Interviewer: What chemical problem does this site pose for an antibody?

Designer: The target, a bacterial CSD domain-containing protein, presents aromatic and aliphatic side chains on its strands, next to loops rich in lysine. A binder has to cover the greasy surfaces while accommodating those lysines, each a hydrocarbon stalk with a charged tip. All structures and binding outcomes here are computer predictions, not measurements.

Interviewer: The target sequence is: MSVNGKVKWFNGTKGYGFIAREDKEKDVFVHISAVKAAGLNALKQGEDVIFDVDIAAKGPCAVNLQKTDILPHESK

The starting Fv, numbered sequentially along each chain, is: VH: EVQLVQSGAEVKKPGESLKISCKGSGYTFTHHIIGWVRQMPGKGLEWMGYIFPGYSSIRYSEKFKVQVTISADKSISTAYLQWSSLKASDTAMYYCARNVDLEPGVSTYGVWGQGTLVTVSS VL: DIVMTQTPLSLSVTPGQPASISCRSSQSLENDIWPNSLHWYLQKPGQSPQLLIYEASNRFSGVPDRFSGSGSGTDFTLKISRVEAEDVGVYYCMQNFEVPVTFGQGTKVEIK

Predicted complex (target, then binder):
Amino acid sequence: MSVNGKVKWFNGTKGYGFIAREDKEKDVFVHISAVKAAGLNALKQGEDVIFDVDIAAKGPCAVNLQKTDILPHESK
Amino acid sequence: EVQLVQSGAEVKKPGESLKISCKGSGYTFTHHIIGWVRQMPGKGLEWMGYIFPGYSSIRYSEKFKVQVTISADKSISTAYLQWSSLKASDTAMYYCARNVDLEPGVSTYGVWGQGTLVTVSS
Amino acid sequence: DIVMTQTPLSLSVTPGQPASISCRSSQSLENDIWPNSLHWYLQKPGQSPQLLIYEASNRFSGVPDRFSGSGSGTDFTLKISRVEAEDVGVYYCMQNFEVPVTFGQGTKVEIK
Repeated sequence: MSVNGKVKWFNGTKGYGFIAREDKEKDVFVHISAVKAAGLNALKQGEDVIFDVDIAAKGPCAVNLQKTDILPHESK
Repeated sequence: EVQLVQSGAEVKKPGESLKISCKGSGYTFTHHIIGWVRQMPGKGLEWMGYIFPGYSSIRYSEKFKVQVTISADKSISTAYLQWSSLKASDTAMYYCARNVDLEPGVSTYGVWGQGTLVTVSS
Repeated sequence: DIVMTQTPLSLSVTPGQPASISCRSSQSLENDIWPNSLHWYLQKPGQSPQLLIYEASNRFSGVPDRFSGSGSGTDFTLKISRVEAEDVGVYYCMQNFEVPVTFGQGTKVEIK
């Protein structure tokens, strides 16, 4: 199931950032590769996003990212 | 202070079941991976698998996938490693370890339990 | 599975002399997302493993500066510039580039 969150920060030069989850679980790492796969060049602090979480050897990272700050929040 | 405290040493016979524990404290249990590492007497470290309690995500090394079960109880911040039927070859020291976040995107096992010695003999 | 190979498997070192341990991986431990997913651990006699070096070259908190790591890709080295008595134990390299996580065989360091 997808997770709703808000971009905590993103550094376009370093190519990564973190998303704060709406459900208050651990912040999720996001790499610029996931941002580009969503058709975006960068994220801005405070943007609303929806994403899936992939658990790797190092922990959670965001995949299947989409911005939702323009679109209505889908009922769960 | 972040701590992992493991259950005490076990002396068992082949064919018996066993469940050993790793209790975390000083941190939010659902935010971190807990890994299990075996060390046979006089041998090196072997990664057995991990659990990420916040995602109910469990991964095993293929070697251990059918040998053990990894689980957790979030209500008491405790991870478990269990055998349904022990073998003499399961005699080893078993460690749990929690990842630490070192830099963005950088994490590795940085907090270790004290170990649980399991001895299986006839 | 990524195979981690350490050389040598045993070292006997005069106090105050340097020590060097090599670790080779069967495939690269870095890509566009994850830099150098290679870490070094020390297990002192009778103790749990402890983290020394993360991401090939960064000292973990509290680790003396006589410990240094280097390398990238598939070839990595841990150096102790001046071995002390408290450095005795078994040193392991470990990769967490992918699951399953794997360790090297260990290098036992002793004082002679």

Each candidate is compared with the parent sequence, the best design so far. Could VH T30S with VH G105A cost the binder some of its grip?

Designer: Yes, the predicted grip loosens. In the parent sequence, VH T30 in CDR-H1 grazes target E25, and VH G105 in CDR-H3 lies just within reach of target F18, F29 and K58. The candidate has no reliable pose. Glycine may allow a close approach or a backbone turn that alanine hinders, though threonine's lost methyl could also matter.

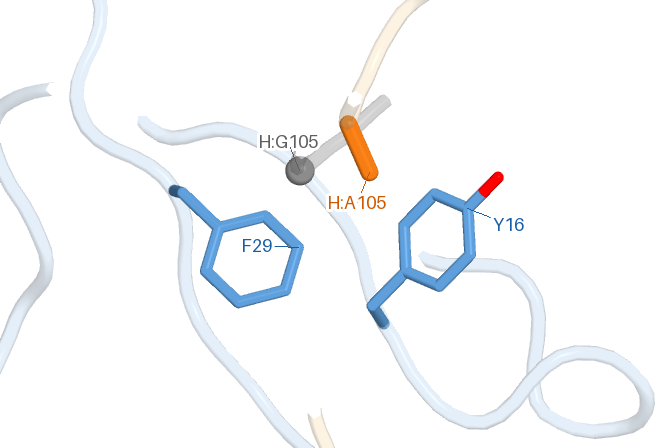
VH G105A near target Y16 and F29, with the old side chain gray, the new one orange and target residues blue. In every panel, a dashed line is a polar contact in that particular model; the description keeps to bonds found in a majority of the models.

Interviewer: Would you expect VH G105Y with VL N96Y to help the binder engage?

Designer: No, they should hinder engagement severely. VL N96 in CDR-L3 rests against target K58, which VH G105 also brushes. No dependable structure emerges, but two bulky rings could well crowd that lysine.

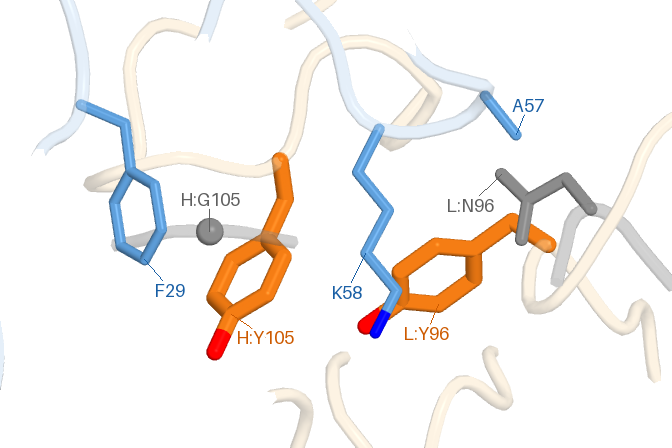
VL N96Y and VH G105Y with target F29, A57 and K58.

Interviewer: Should VH Y55V with VH P104N be avoided?

Designer: Yes, predicted binding drops sharply. VH Y55 in CDR-H2 hydrogen-bonds to target R21 and lies against it and target V53, I55 and P60. VH P104 in CDR-H3 meets the rings of target Y16 and F18. The new contacts are uncertain, but valine lacks tyrosine's reach and hydroxyl, and asparagine offers those rings a polar amide in place of hydrocarbon.

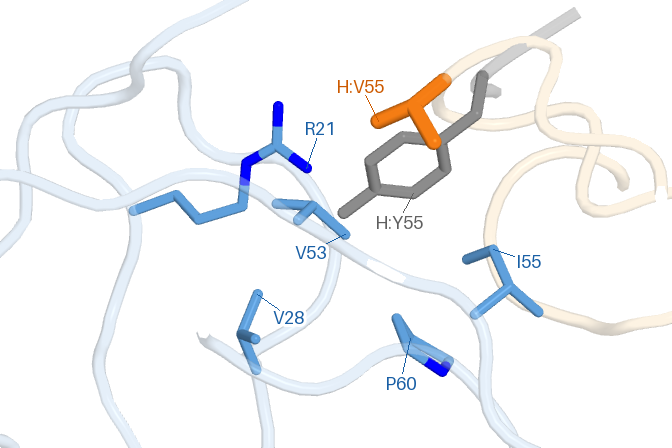
VH Y55V with target R21, V28, V53, I55 and P60.

Interviewer: Which direction does affinity move with VH H32E and VH N99Q?

Designer: Predicted affinity stays about level, so the parent sequence stands. VH H32 in CDR-H1 only skims target K26, whereas glutamate forms a salt bridge with it. VH N99 in CDR-H3 grazes target K26 and K58, whereas glutamine leans on K58 and hydrogen-bonds to its backbone. The cost of stripping water from polar groups may cancel those gains.

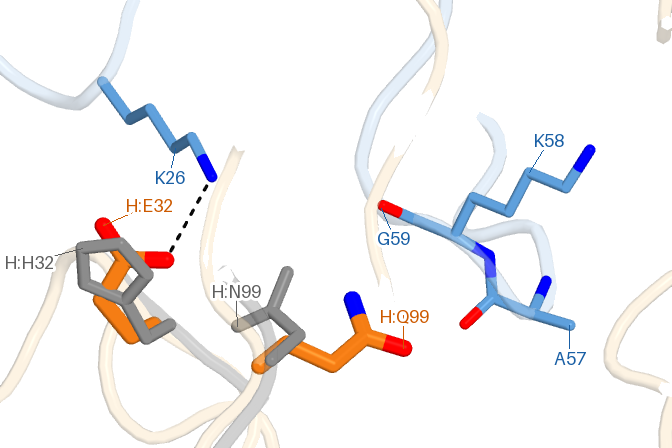
VH N99Q and VH H32E with target K26, A57, K58 and G59.

Interviewer: Could VH P104K with VL I33N weaken the binder's hold?

Designer: Yes, the modelled hold loosens greatly. VH P104 sits on the target's aromatic patch, and VL I33 in CDR-L1 sits against target H31. Both replacements put polar groups where hydrocarbon meets a ring. That is a plausible cause, although the candidate cannot be placed with confidence.

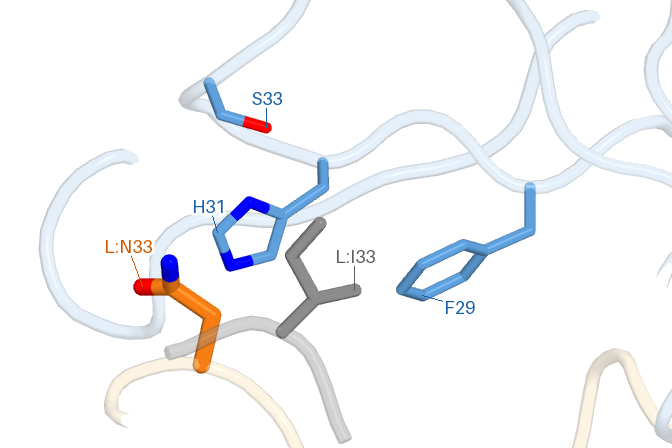
VL I33N, laid onto the parent sequence's pose, with target F29, H31 and S33.

Interviewer: Would you expect VH S57A with VH S107D to help?

Designer: No, engagement should suffer badly. VH S57 in CDR-H2 contacts target I55, and VH S107 in CDR-H3 contacts target K58. Aspartate beside lysine sounds attractive, but a carboxylate that misses the charged tip can be buried without a partner. With no trustworthy pose and two changes, that remains a guess.

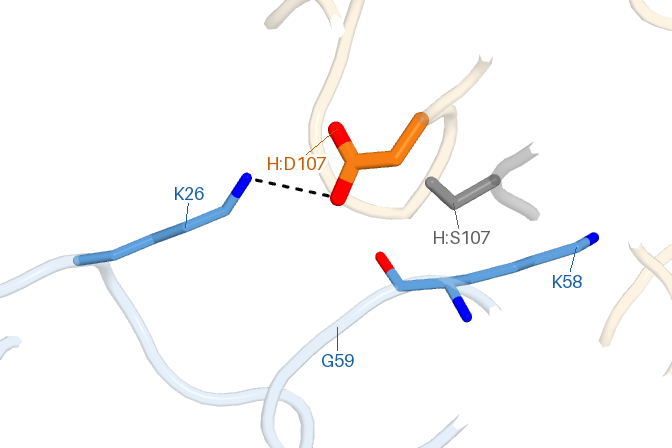
VH S107D with target K26, K58 and G59.

Interviewer: Is VH H31D with VL W34Y a pair to avoid?

Designer: Yes, computed binding falls. VH H31 lies against target K26 and hydrogen-bonds to it through its own backbone, while VL W34 in CDR-L1 spans target F29 and K58. The new arrangement is unresolved. Both replacements shrink the side chain, so lost packing may outweigh any attraction between aspartate and lysine.

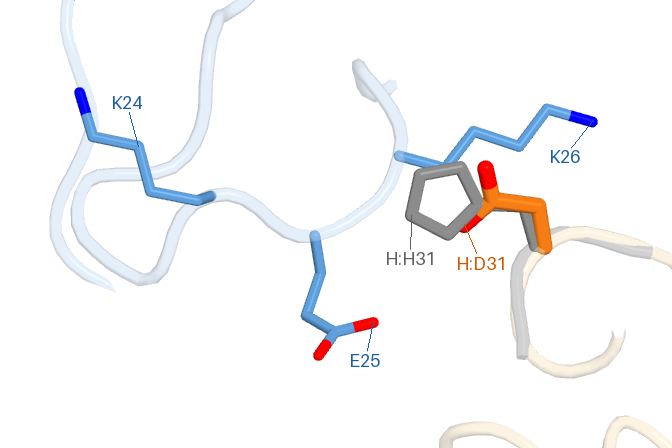
VH H31D with target K24, E25 and K26.

Interviewer: Which way does affinity go with VH N99L and VL F97L?

Designer: Steeply upward in the prediction, and this becomes the parent sequence. VH L99 settles against target K58, which asparagine only grazes, and VH S107 gains a hydrogen bond to that lysine's backbone. In CDR-L3, VL F97 brushes target K58, and leucine brushes both it and target A57. VH L99 probably suits the lysine's hydrocarbon stalk, though neither replacement is seen alone.

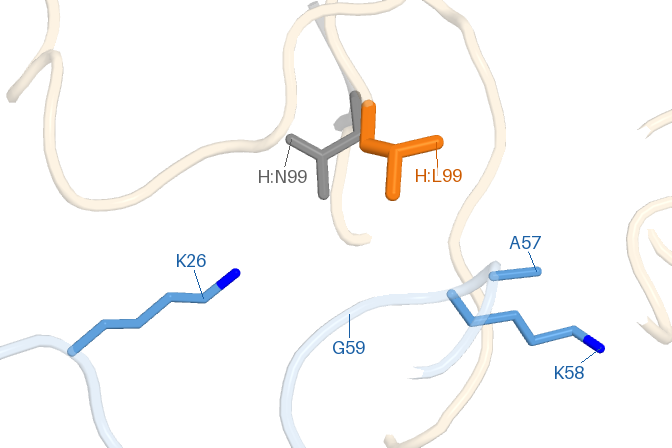
VH N99L with target K26, A57, K58 and G59.

Interviewer: Could VH S57N with VL D32E cost some grip?

Designer: No, the predicted grip tightens, and both carry forward. In the parent sequence, VH S57 hardly reaches target I55, and VL D32 hardly reaches target H31. Now VH N57 rests on that isoleucine, and the backbone of VL E32 hydrogen-bonds to that histidine. Slightly longer side chains may improve the fit at these edges, with glutamate perhaps acting through the position of its loop.

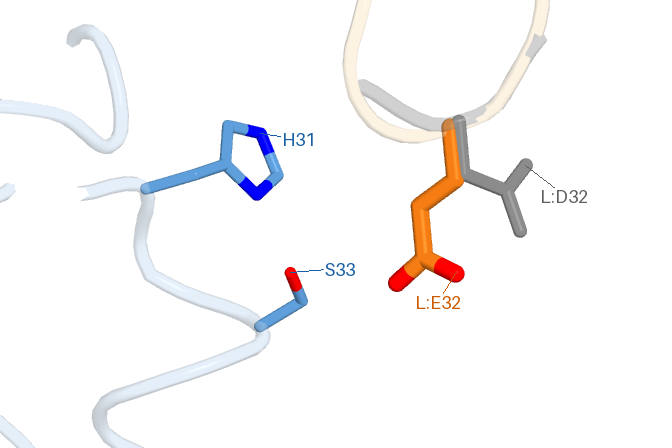
VL D32E with target H31 and S33.

Interviewer: Would you expect VL I33V with VL N96P to aid engagement?

Designer: No, they should impair it greatly. VL I33 contacts target H31, while VL N96 both touches target K58 and hydrogen-bonds to it through its own backbone. There is no convincing pose, but valine offers less surface, and proline restricts the backbone and removes its amide hydrogen, which could distort CDR-L3.

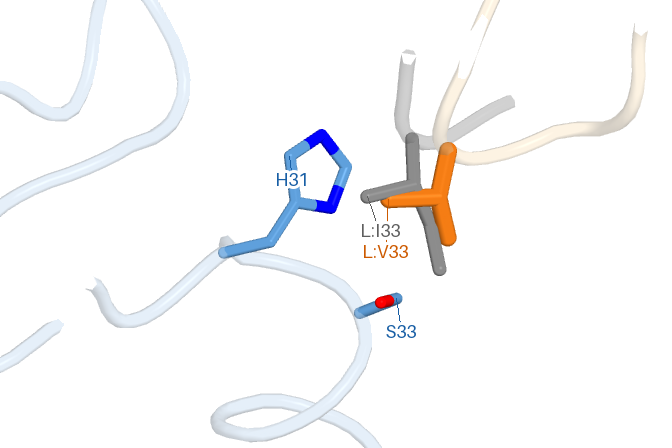
VL I33V with target H31 and S33.

Interviewer: Should VH H32Y with VH S107A be avoided?

Designer: No, the pair boosts predicted binding and joins the parent sequence. VH Y32 only skims target K26, as histidine does. VH A107 stays against target K58 but gives up serine's hydrogen bond to its backbone. The contacts don't explain the gain; perhaps a small nonpolar group is cheaper to bury there than a hydroxyl.

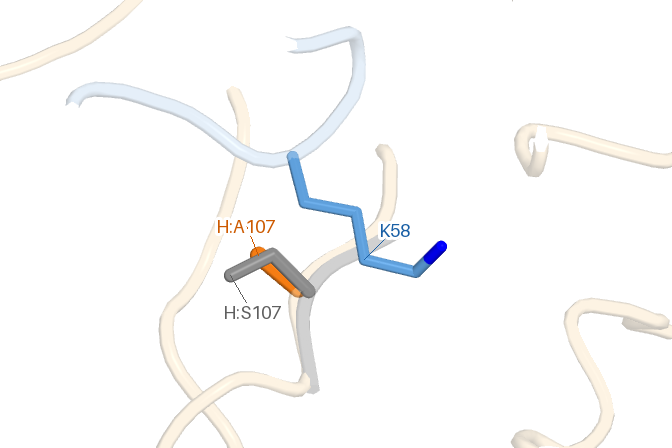
VH S107A with target K58.

Interviewer: Where does affinity move with VL I33Y and VL W34T?

Designer: Far downward, by the prediction. VL Y33 still meets target H31, but where VL W34 covers target F29, A56 and K58, threonine scarcely reaches the lysine. VH H31 and VL E32 lose their backbone hydrogen bonds, and VH A107 loses its packing. VH Y32 gains packing against target K26, and VL E55 a salt bridge to target K58, yet these apparently cannot make up for the broad indole and the other losses.

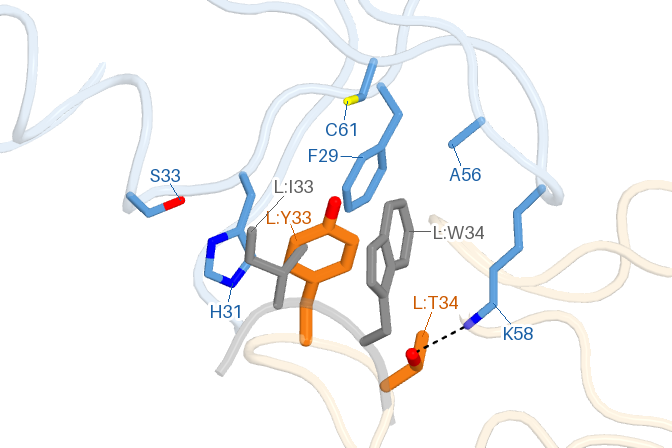
VL I33Y and VL W34T with target F29, H31, A56 and K58.

Interviewer: Could VH L99D with VL W34E loosen the grip?

Designer: Yes, the expected grip is much weaker. VH L99 and VL W34 both press against target K58, and the tryptophan also covers target F29 and A56. No reliable pose results, but the outcome suggests that this lysine is better served by nonpolar walls than by acids at these positions.

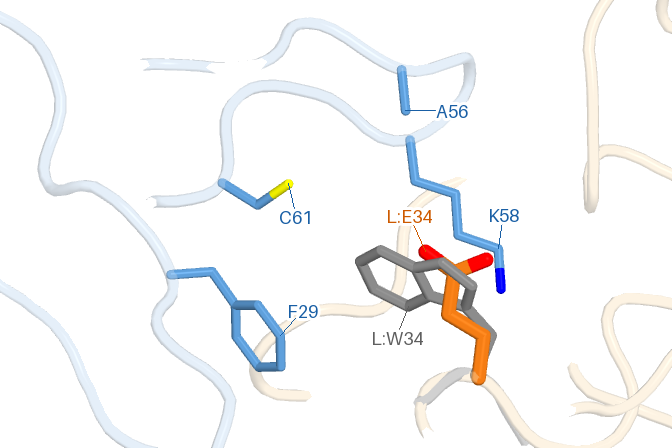
VL W34E with target F29, A56, K58 and C61.

Interviewer: Would you expect VH P104A with VH A107G to help the binder engage?

Designer: No, they should hinder it. VH P104 covers target W9, Y16 and F18, while alanine finds no lasting contact. Without its methyl, VH G107 only grazes target K58. Elsewhere, VL W34 trades target A56 for C61, VL N96 gains a hydrogen bond to target K58, and VH H31 loses its bond to target K26. Trimming both side chains probably leaves CDR-H3 poorly seated.

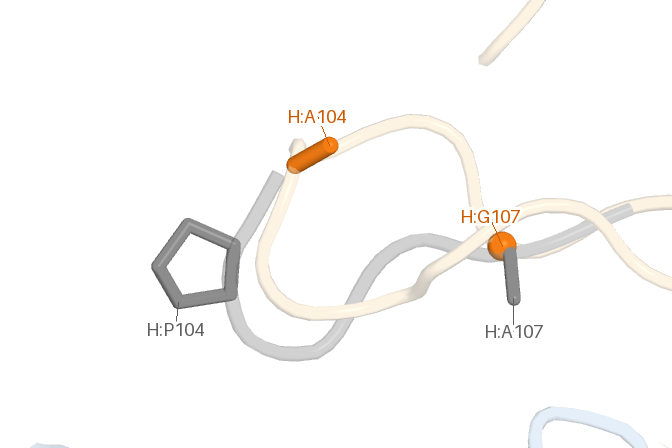
VH P104A and VH A107G, with the old binder laid onto the new pose and no target residue near enough to draw.

Interviewer: Should a designer steer clear of VH Y50N with VH P104L?

Designer: Yes, modelled binding declines. VH Y50 in CDR-H2 leans on target I55 and VH P104 on the aromatic patch, but neither replacement keeps a steady contact. VH L102 picks up target F18, and VH Y32 hydrogen-bonds to target K26 as VH H31 loses that bond. Leucine is greasy too, so proline's shape and rigidity may matter, although the missing tyrosine could account for the decline.

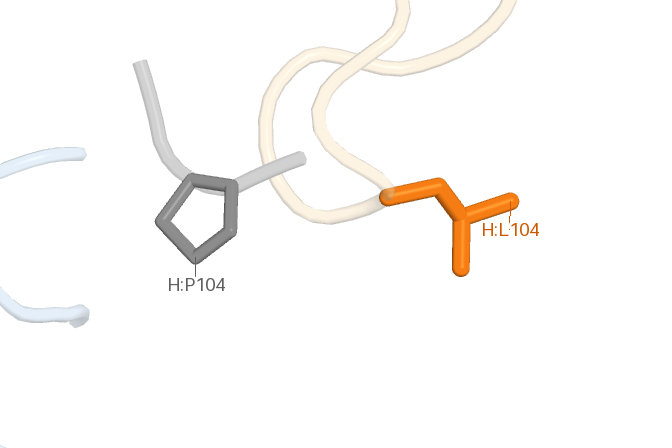
VH P104L, with the old binder laid onto the new pose and no target residue near enough to draw.

Interviewer: Which direction does affinity take with VH Y55L and VH P104A?

Designer: Predicted affinity falls a long way. VH L55 retains only target I55, losing the hydrogen bond to target R21 and the packing against target R21, V53 and P60. VH A104 retains only target Y16. VH Y50 gains a hydrogen bond to the backbone of target I55, while VH T30 loses one to target E25. The other candidate with VH P104A suffers less, which points toward the tyrosine without isolating it.

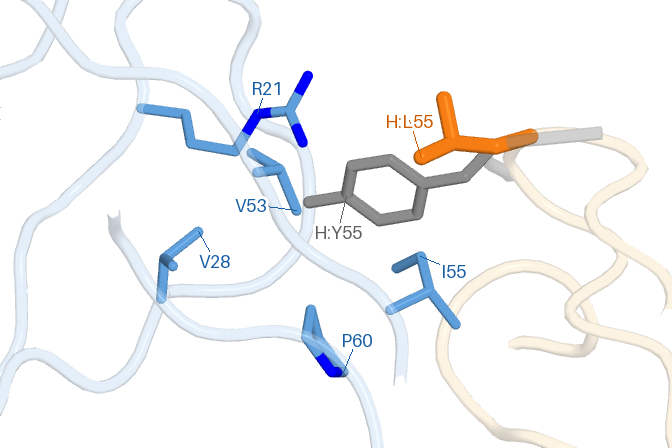
VH Y55L with target R21, V28, V53, I55 and P60.

Interviewer: Which candidate ranks highest overall?

Designer: The one carrying VH H32Y, S57N, N99L and S107A with VL D32E and F97L. It is predicted to bind far better than the start, and its interface is modelled with confidence.

Its sequence is: VH: EVQLVQSGAEVKKPGESLKISCKGSGYTFTHYIIGWVRQMPGKGLEWMGYIFPGYSNIRYSEKFKVQVTISADKSISTAYLQWSSLKASDTAMYYCARLVDLEPGVATYGVWGQGTLVTVSS VL: DIVMTQTPLSLSVTPGQPASISCRSSQSLENEIWPNSLHWYLQKPGQSPQLLIYEASNRFSGVPDRFSGSGSGTDFTLKISRVEAEDVGVYYCMQNLEVPVTFGQGTKVEIK

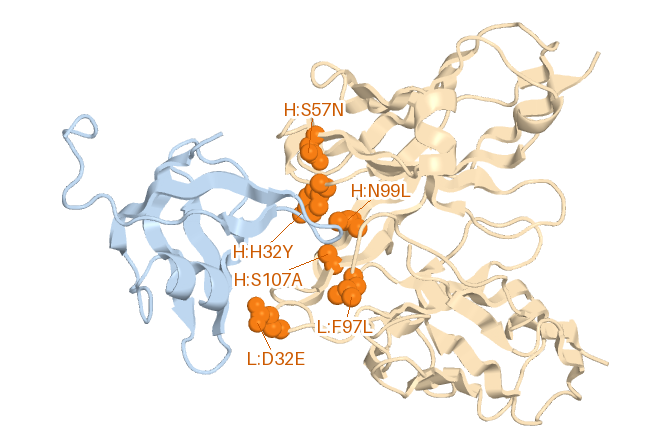
The whole final complex, with the target pale blue, the binder pale orange and side chains that differ from the start as orange spheres.

Interviewer: So what does this target want from a binder?

Designer: The predictions favor a snug, largely nonpolar enclosure for target K58: leucine at VH 99, alanine at VH 107 and tryptophan at VL 34, with hydrogen bonds from VL S37 and the backbone of VL N96. They favor proline at VH 104 against target W9, Y16 and F18, and tyrosine at VH 55 reaching target R21 while joining VH Y50, F52 and N57 around target I55. At the edges, VL E32 and I33 meet target H31, and VH H31 and the salt bridge from VH D101 hold target K26.

Because the replacements come in pairs, each single preference is an inference. With that caution, the predictions argue against enlarging VH G105, replacing VH P104 or VL N96, shrinking VH Y55 or VL W34, and putting acids at VH 99, VH 107 or VL 34 merely because a lysine is near.